Target, an anti-sigma-factor antagonist from Methanoregulaceae (possibly a single domain): MDLPETTFTLTVAKHDTAAILSVKGRIDATTAGEFEGAINSHIGMGERQIILDLSGLAYISSGGLRVLLATAKKLHSNGDRFVLCGLSVEVQKVMNLAGFTTIFSIYATVSDALAAVSSPK

Starting binder, a nanobody: QVQLAESGGGLVQAGGSLRLSCAASGRTDILRYMGWFRQAPGKERDFVAGIWFLNGDTYYADSVKGRFTITRDNYKNTLYLQMDSLKPEDTAVYYCKGLLETGEGTIKGGVWGQGTLVTVSS

Predicted complex (target, then binder):
Amino acid sequence: MDLPETTFTLTVAKHDTAAILSVKGRIDATTAGEFEGAINSHIGMGERQIILDLSGLAYISSGGLRVLLATAKKLHSNGDRFVLCGLSVEVQKVMNLAGFTTIFSIYATVSDALAAVSSPK
Amino acid sequence: QVQLAESGGGLVQAGGSLRLSCAASGRTDILRYMGWFRQAPGKERDFVAGIWFLNGDTYYADSVKGRFTITRDNYKNTLYLQMDSLKPEDTAVYYCKGLLETGEGTIKGGVWGQGTLVTVSS
């Protein structure tokens, strides 16, 4: 069976001054643009601390990695925080292969990420 | 099977320019991203600039934005980094990196070049 055209979902939960964006499914070359648009809409709503929970993410393409870099750059240029958490073994492998594991703040769980963004700068 | 070979490193005075090249050979049809990273003595390898083949987007580290320009020659499968207004803190070994992605967007692996040394004297 062919997969649906849309291969991911994004849900948002607010916790104090942080927004937790939870991604489920796959981010491939055909959906990376929708992924970028979804993240940017929440940045545009004034959220200053973004936690991207990737625990439901089965796969991320090079286009999806580009979106992570663009998001980090946008938030950091405004003095905001952008952190990742919950990387699966497969997604962590991809991040290692790209050389990006030292670029991002990555935590094991949402709880760890929340603690990190609650700390003073 | 992709090989990356950097060239163009050397010694240059502060304020000067260099152009790095990275030639890709082998199965270059599966390259989706190429970029430059650098490693200063005693430091981890840091992102410098990248270019995404699907849409041509470029990204730069803040420390090099406005001074460095990444470009790609699709015909020759060669990545370039034009480095202008060089500073002593740009001194590092510069590495070319490629991501290999096939078919349905599956990343099969990554490949690094061997590096080229850039030394910027004051």

The site on the target comprised helical residues S62, L65, R66, L69, K73, V94, N96, L97, A98, F100, T102 and I103, and loop residues A29, Y59, S61 and G99. Residues were numbered sequentially along each chain, without an antibody numbering scheme. All structures and binding effects described here were computed, not measured.

The first mutant, K97R/I107L in CDR3, ranked worse than the starting design. Binder K97 had hydrogen-bonded to the backbone of target L97, while I107 had lain against target S61 and S62 and made a backbone hydrogen bond to target Y59. The mutant could not be placed reliably, and neither swap could be blamed alone.

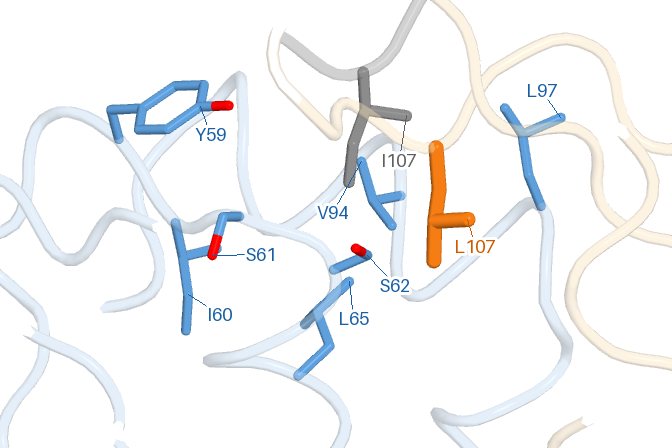
I107L near target Y59, S61 and S62, with the old side chain in gray, the new one in orange and target residues in blue. Dashes in these pictures mark polar contacts in a single prediction; some don't hold up in repeat predictions, and the text doesn't count them.

D57Y/Y59R in CDR2 was expected to hurt badly. Binder D57 had formed a salt bridge with target R66, and binder Y59 had rested against target A70. Removing an acid and adding a base near R66 may have created repulsion, although the binding mode was too uncertain to tell.

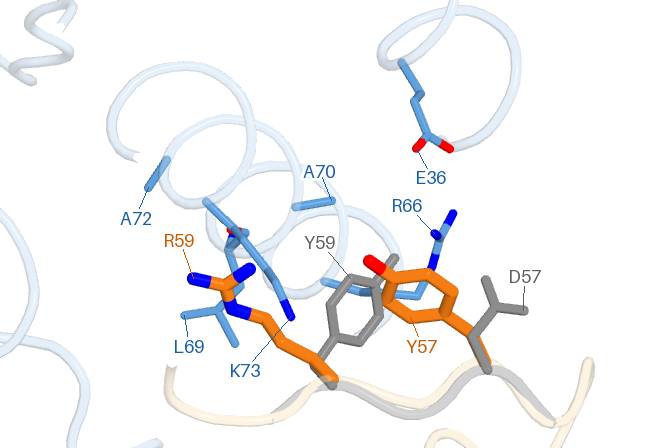
D57Y/Y59R laid onto the earlier pose, near target R66, L69, A70 and K73.

W52T, also in CDR2, ranked far worse. The tryptophan had spanned target S62, L65, R66, L69 and F100, and no dependable complex emerged without it. Threonine was probably too small to cover this largely nonpolar patch.

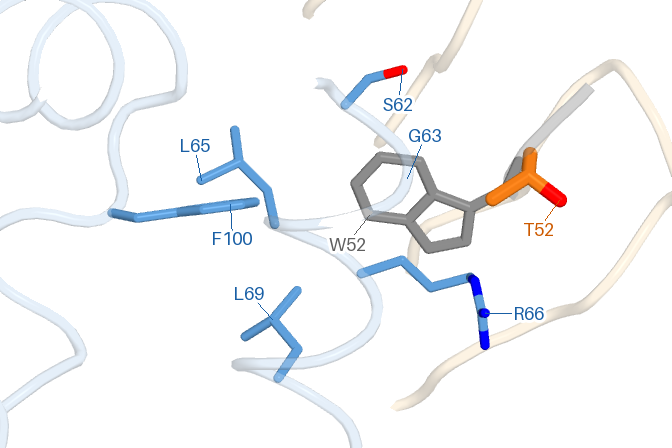
W52T laid onto the earlier pose, with target S62, L65, R66, L69 and F100.

The CDR3 swap L99F was expected to hurt. Leucine had fitted against target L97 and A98, whereas the mutant's placement was unresolved. Both side chains are hydrophobic, so the larger, rigid ring may have been the difficulty.

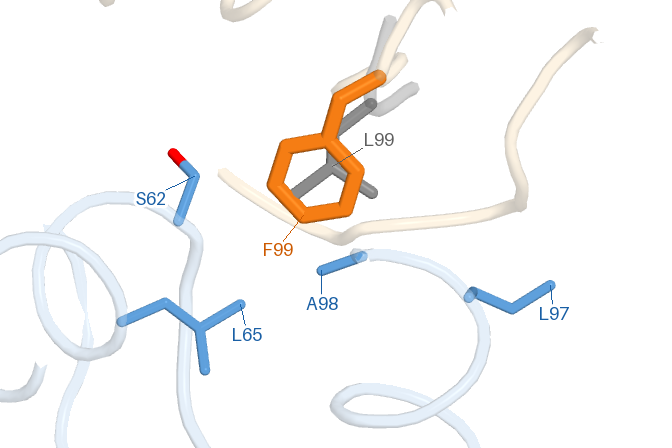
L99F beside target L97 and A98.

L54I/N55P in CDR2 ranked better and became the best design so far. Position 54 had no stable target contact before or after, and position 55 continued only to graze target R66. The gains lay in CDR3, where G105 formed a backbone-to-backbone hydrogen bond with target S62 and I107 reached target L65. Proline restricts the backbone and may have steadied CDR2, but the two swaps were not separated.

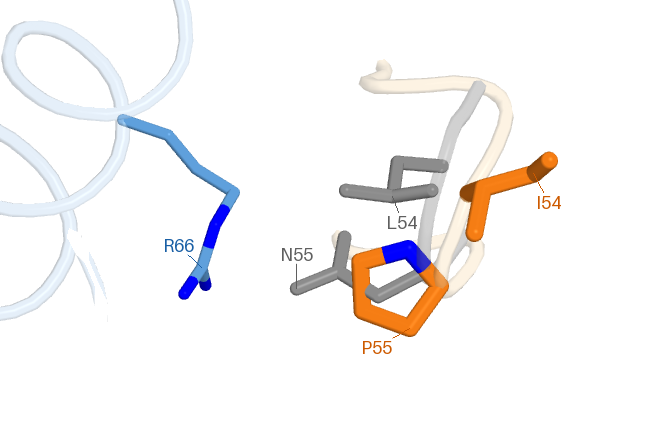
L54I/N55P near target R66, with the old binder laid onto the new pose.

E101Y in CDR3 ranked far below this new best design. The glutamate had hydrogen-bonded to target S62, and with a bulky aromatic ring in its place the model found no convincing arrangement.

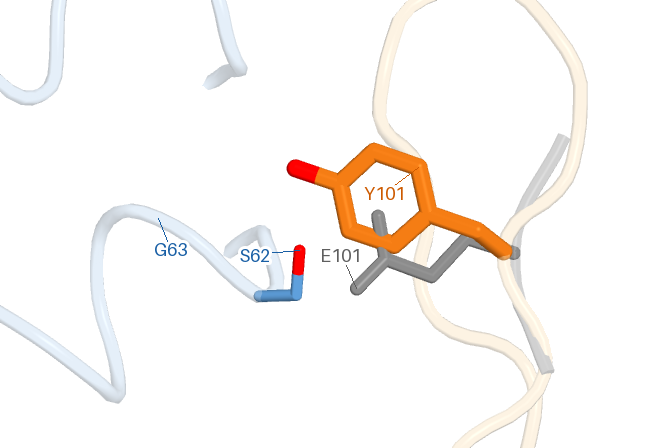
E101Y laid onto the earlier pose, near target S62 and G63.

At the same position, E101N was expected to hurt severely as well, and it too left the complex ill-defined. Asparagine can form hydrogen bonds but is shorter than glutamate and uncharged. Together, the two mutants suggested that target S62 was best served by the reach and charge of the glutamate, and that polarity alone was insufficient.

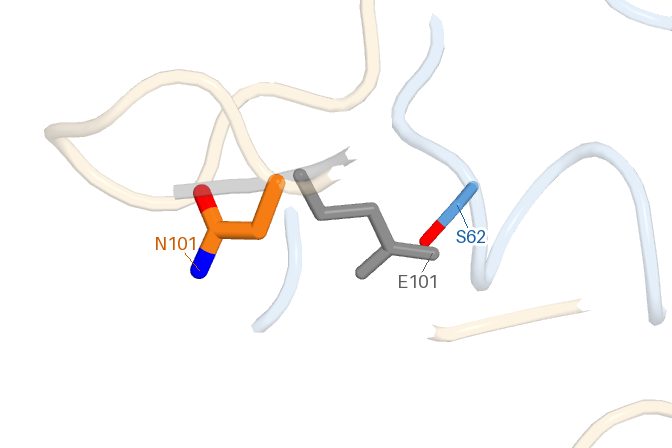
E101N laid onto the earlier pose, next to target S62.

Binder Y59R on its own ranked far worse. In the best design so far, this tyrosine lay along target L69, A70 and K73, while the mutant had no trustworthy pose. Arginine probably lost the ring's flat packing surface and brought positive charge close to target R66 and K73. This swap may also have accounted for the result of D57Y/Y59R.

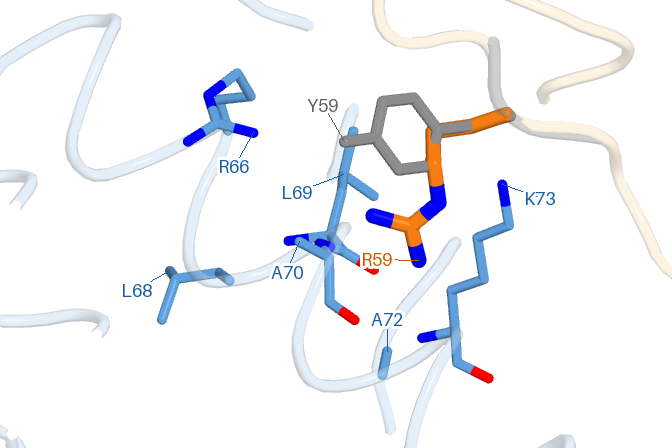
Binder Y59R laid onto the earlier pose, with target R66, L69, A70 and K73.

K97M in CDR3 ranked about the same as the best design so far and was not kept. Lysine had hydrogen-bonded to the backbone of target L97 and contacted A98. Methionine only brushed L97, but binder L99 gained contact with that residue. The hydrogen bond thus appeared dispensable, perhaps because nonpolar packing made up for it.

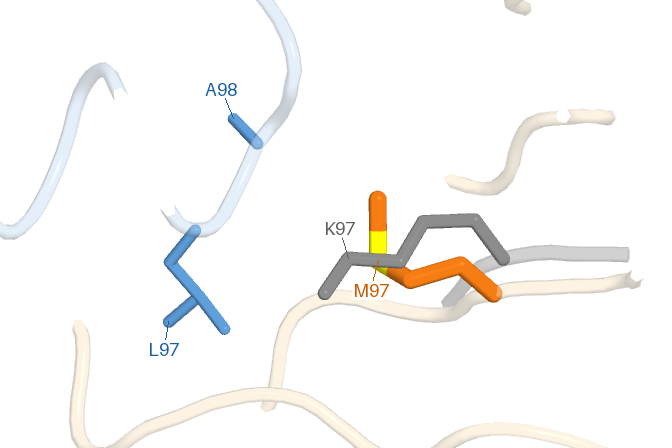
K97M beside target L97 and A98.

A large drop in rank followed G105Y in CDR3. The glycine's backbone had bonded to that of target S62, and the mutant could not be positioned with any certainty. Such a close approach probably left little room for a tyrosine side chain.

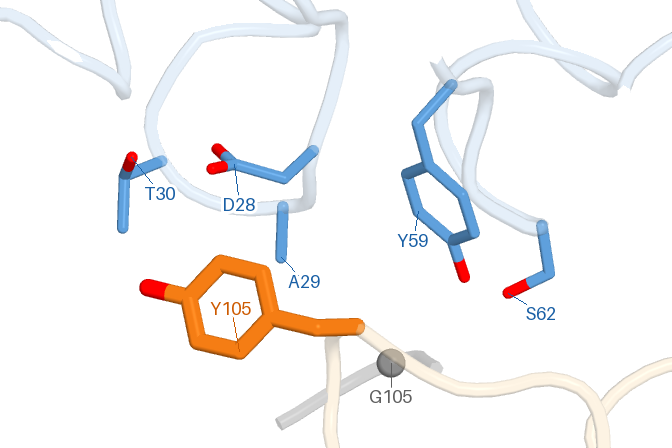
G105Y near target A29, Y59 and S62.

P55V/Y59R in CDR2 was expected to hurt greatly. It replaced the proline at the edge of target R66 and the tyrosine along target L69, A70 and K73, and gave no reliable binding mode. Because Y59R had been very unfavorable alone, the result said little about valine.

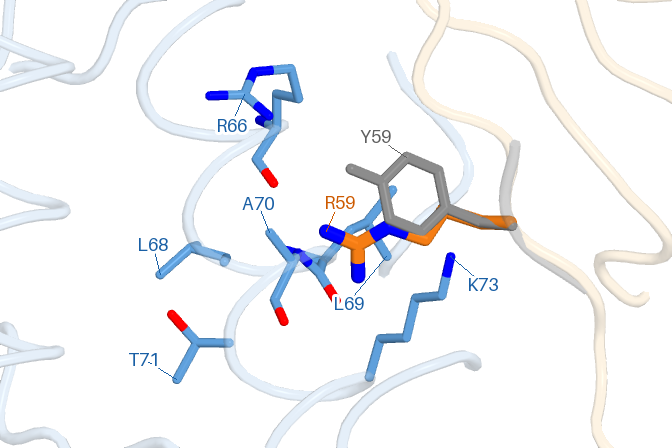
The Y59R swap of this mutant laid onto the earlier pose, near target R66, L69, A70 and K73.

G109N in CDR3 ranked far worse. The glycine had made only marginal contact with target L97, too little to explain why the mutant's placement became uncertain. The loop may have needed glycine's flexibility or small size here.

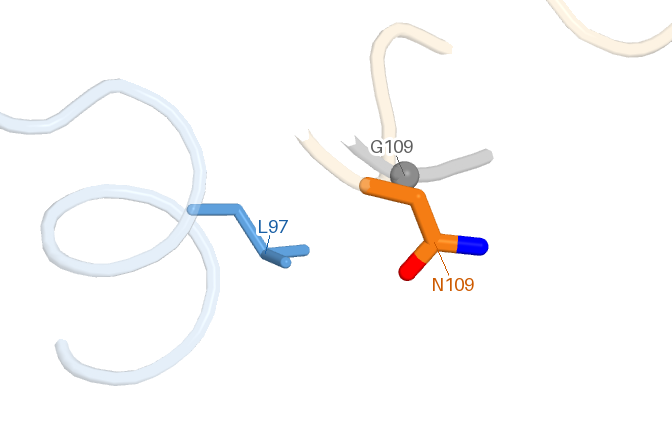
G109N laid onto the earlier pose, near target L97.

The neighboring swap, G110K, was expected to help and was carried forward. Lysine, like glycine, only skimmed target L97, but contacts shifted elsewhere. Binder Y33 in CDR1 moved from target F100 to A98, and framework F47 took over from F37 against target G99. Binder Y59 left target K73 and hydrogen-bonded to the backbone of A98. The benefit therefore seemed indirect, possibly from a change in how the nanobody sat on the site.

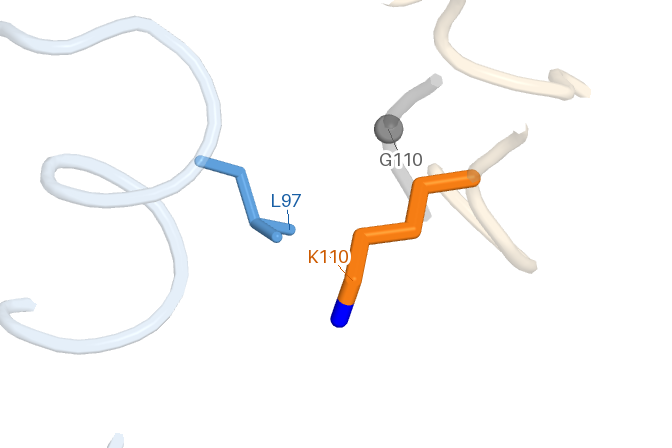
G110K near target L97.

Adding T106D in CDR3 ranked better again, and this mutant became the best design so far. Threonine had scarcely reached target Y59, whereas aspartate both rested against it and formed a hydrogen bond with it. A carboxylate is a good acceptor for a tyrosine hydroxyl, which plausibly explained the gain.

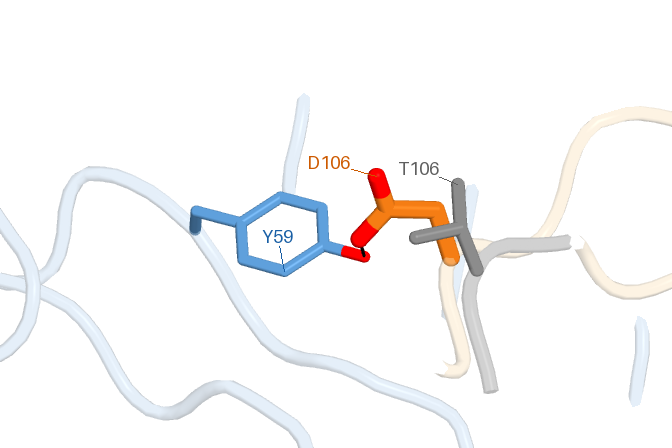
T106D beside target Y59.

P55Q in CDR2 ranked far worse. Proline by now lay against target R66, and glutamine did too, so the local contact did not explain the loss. Elsewhere, binder W52 lost a hydrogen bond to target S62, and much of the shift seen with G110K was reversed: binder Y33 returned to target F100, F37 replaced F47 at target G99, and binder Y59 regained target K73. Proline's rigidity may have helped hold the preferred arrangement.

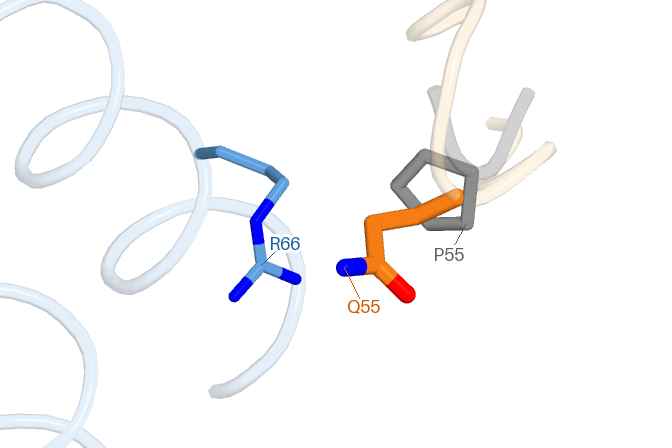
P55Q beside target R66.

The best design overall carried L54I/N55P/T106D/G110K. It ranked far better than the starting design, and its interface was predicted with confidence.

Final binder: QVQLAESGGGLVQAGGSLRLSCAASGRTDILRYMGWFRQAPGKERDFVAGIWFIPGDTYYADSVKGRFTITRDNYKNTLYLQMDSLKPEDTAVYYCKGLLETGEGDIKGKVWGQGTLVTVSS

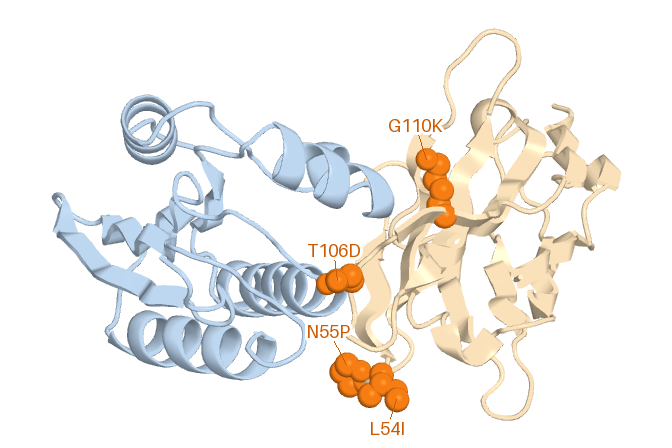
The final complex, with the target in pale blue, the binder in pale orange and side chains that differ from the start as orange spheres.

For this target, the predictions favored aromatic side chains over the nonpolar center of the site. Binder W52 covered target L65, R66, L69 and F100 and hydrogen-bonded to S62, while binder Y59 contacted target L69, F100 and I103 and bonded to the backbone of A98. Binder Y33 and F47, which were never varied, added contacts around target A98, with F47 also reaching G99 and I103. At the polar edge, acidic side chains were favored, with binder E101 for target S62 and D106 for target Y59. Beside target L97, leucine was preferred to phenylalanine at binder position 99, and position 97 accepted lysine or methionine.

Residues that probably shaped the loops also mattered: the predictions favored glycine at binder positions 105 and 109, proline at 55 and lysine at 110. They argued against a small side chain at 52, arginine at 59, tyrosine or asparagine at 101, added bulk at 105 or 109, and glutamine in place of the proline at 55.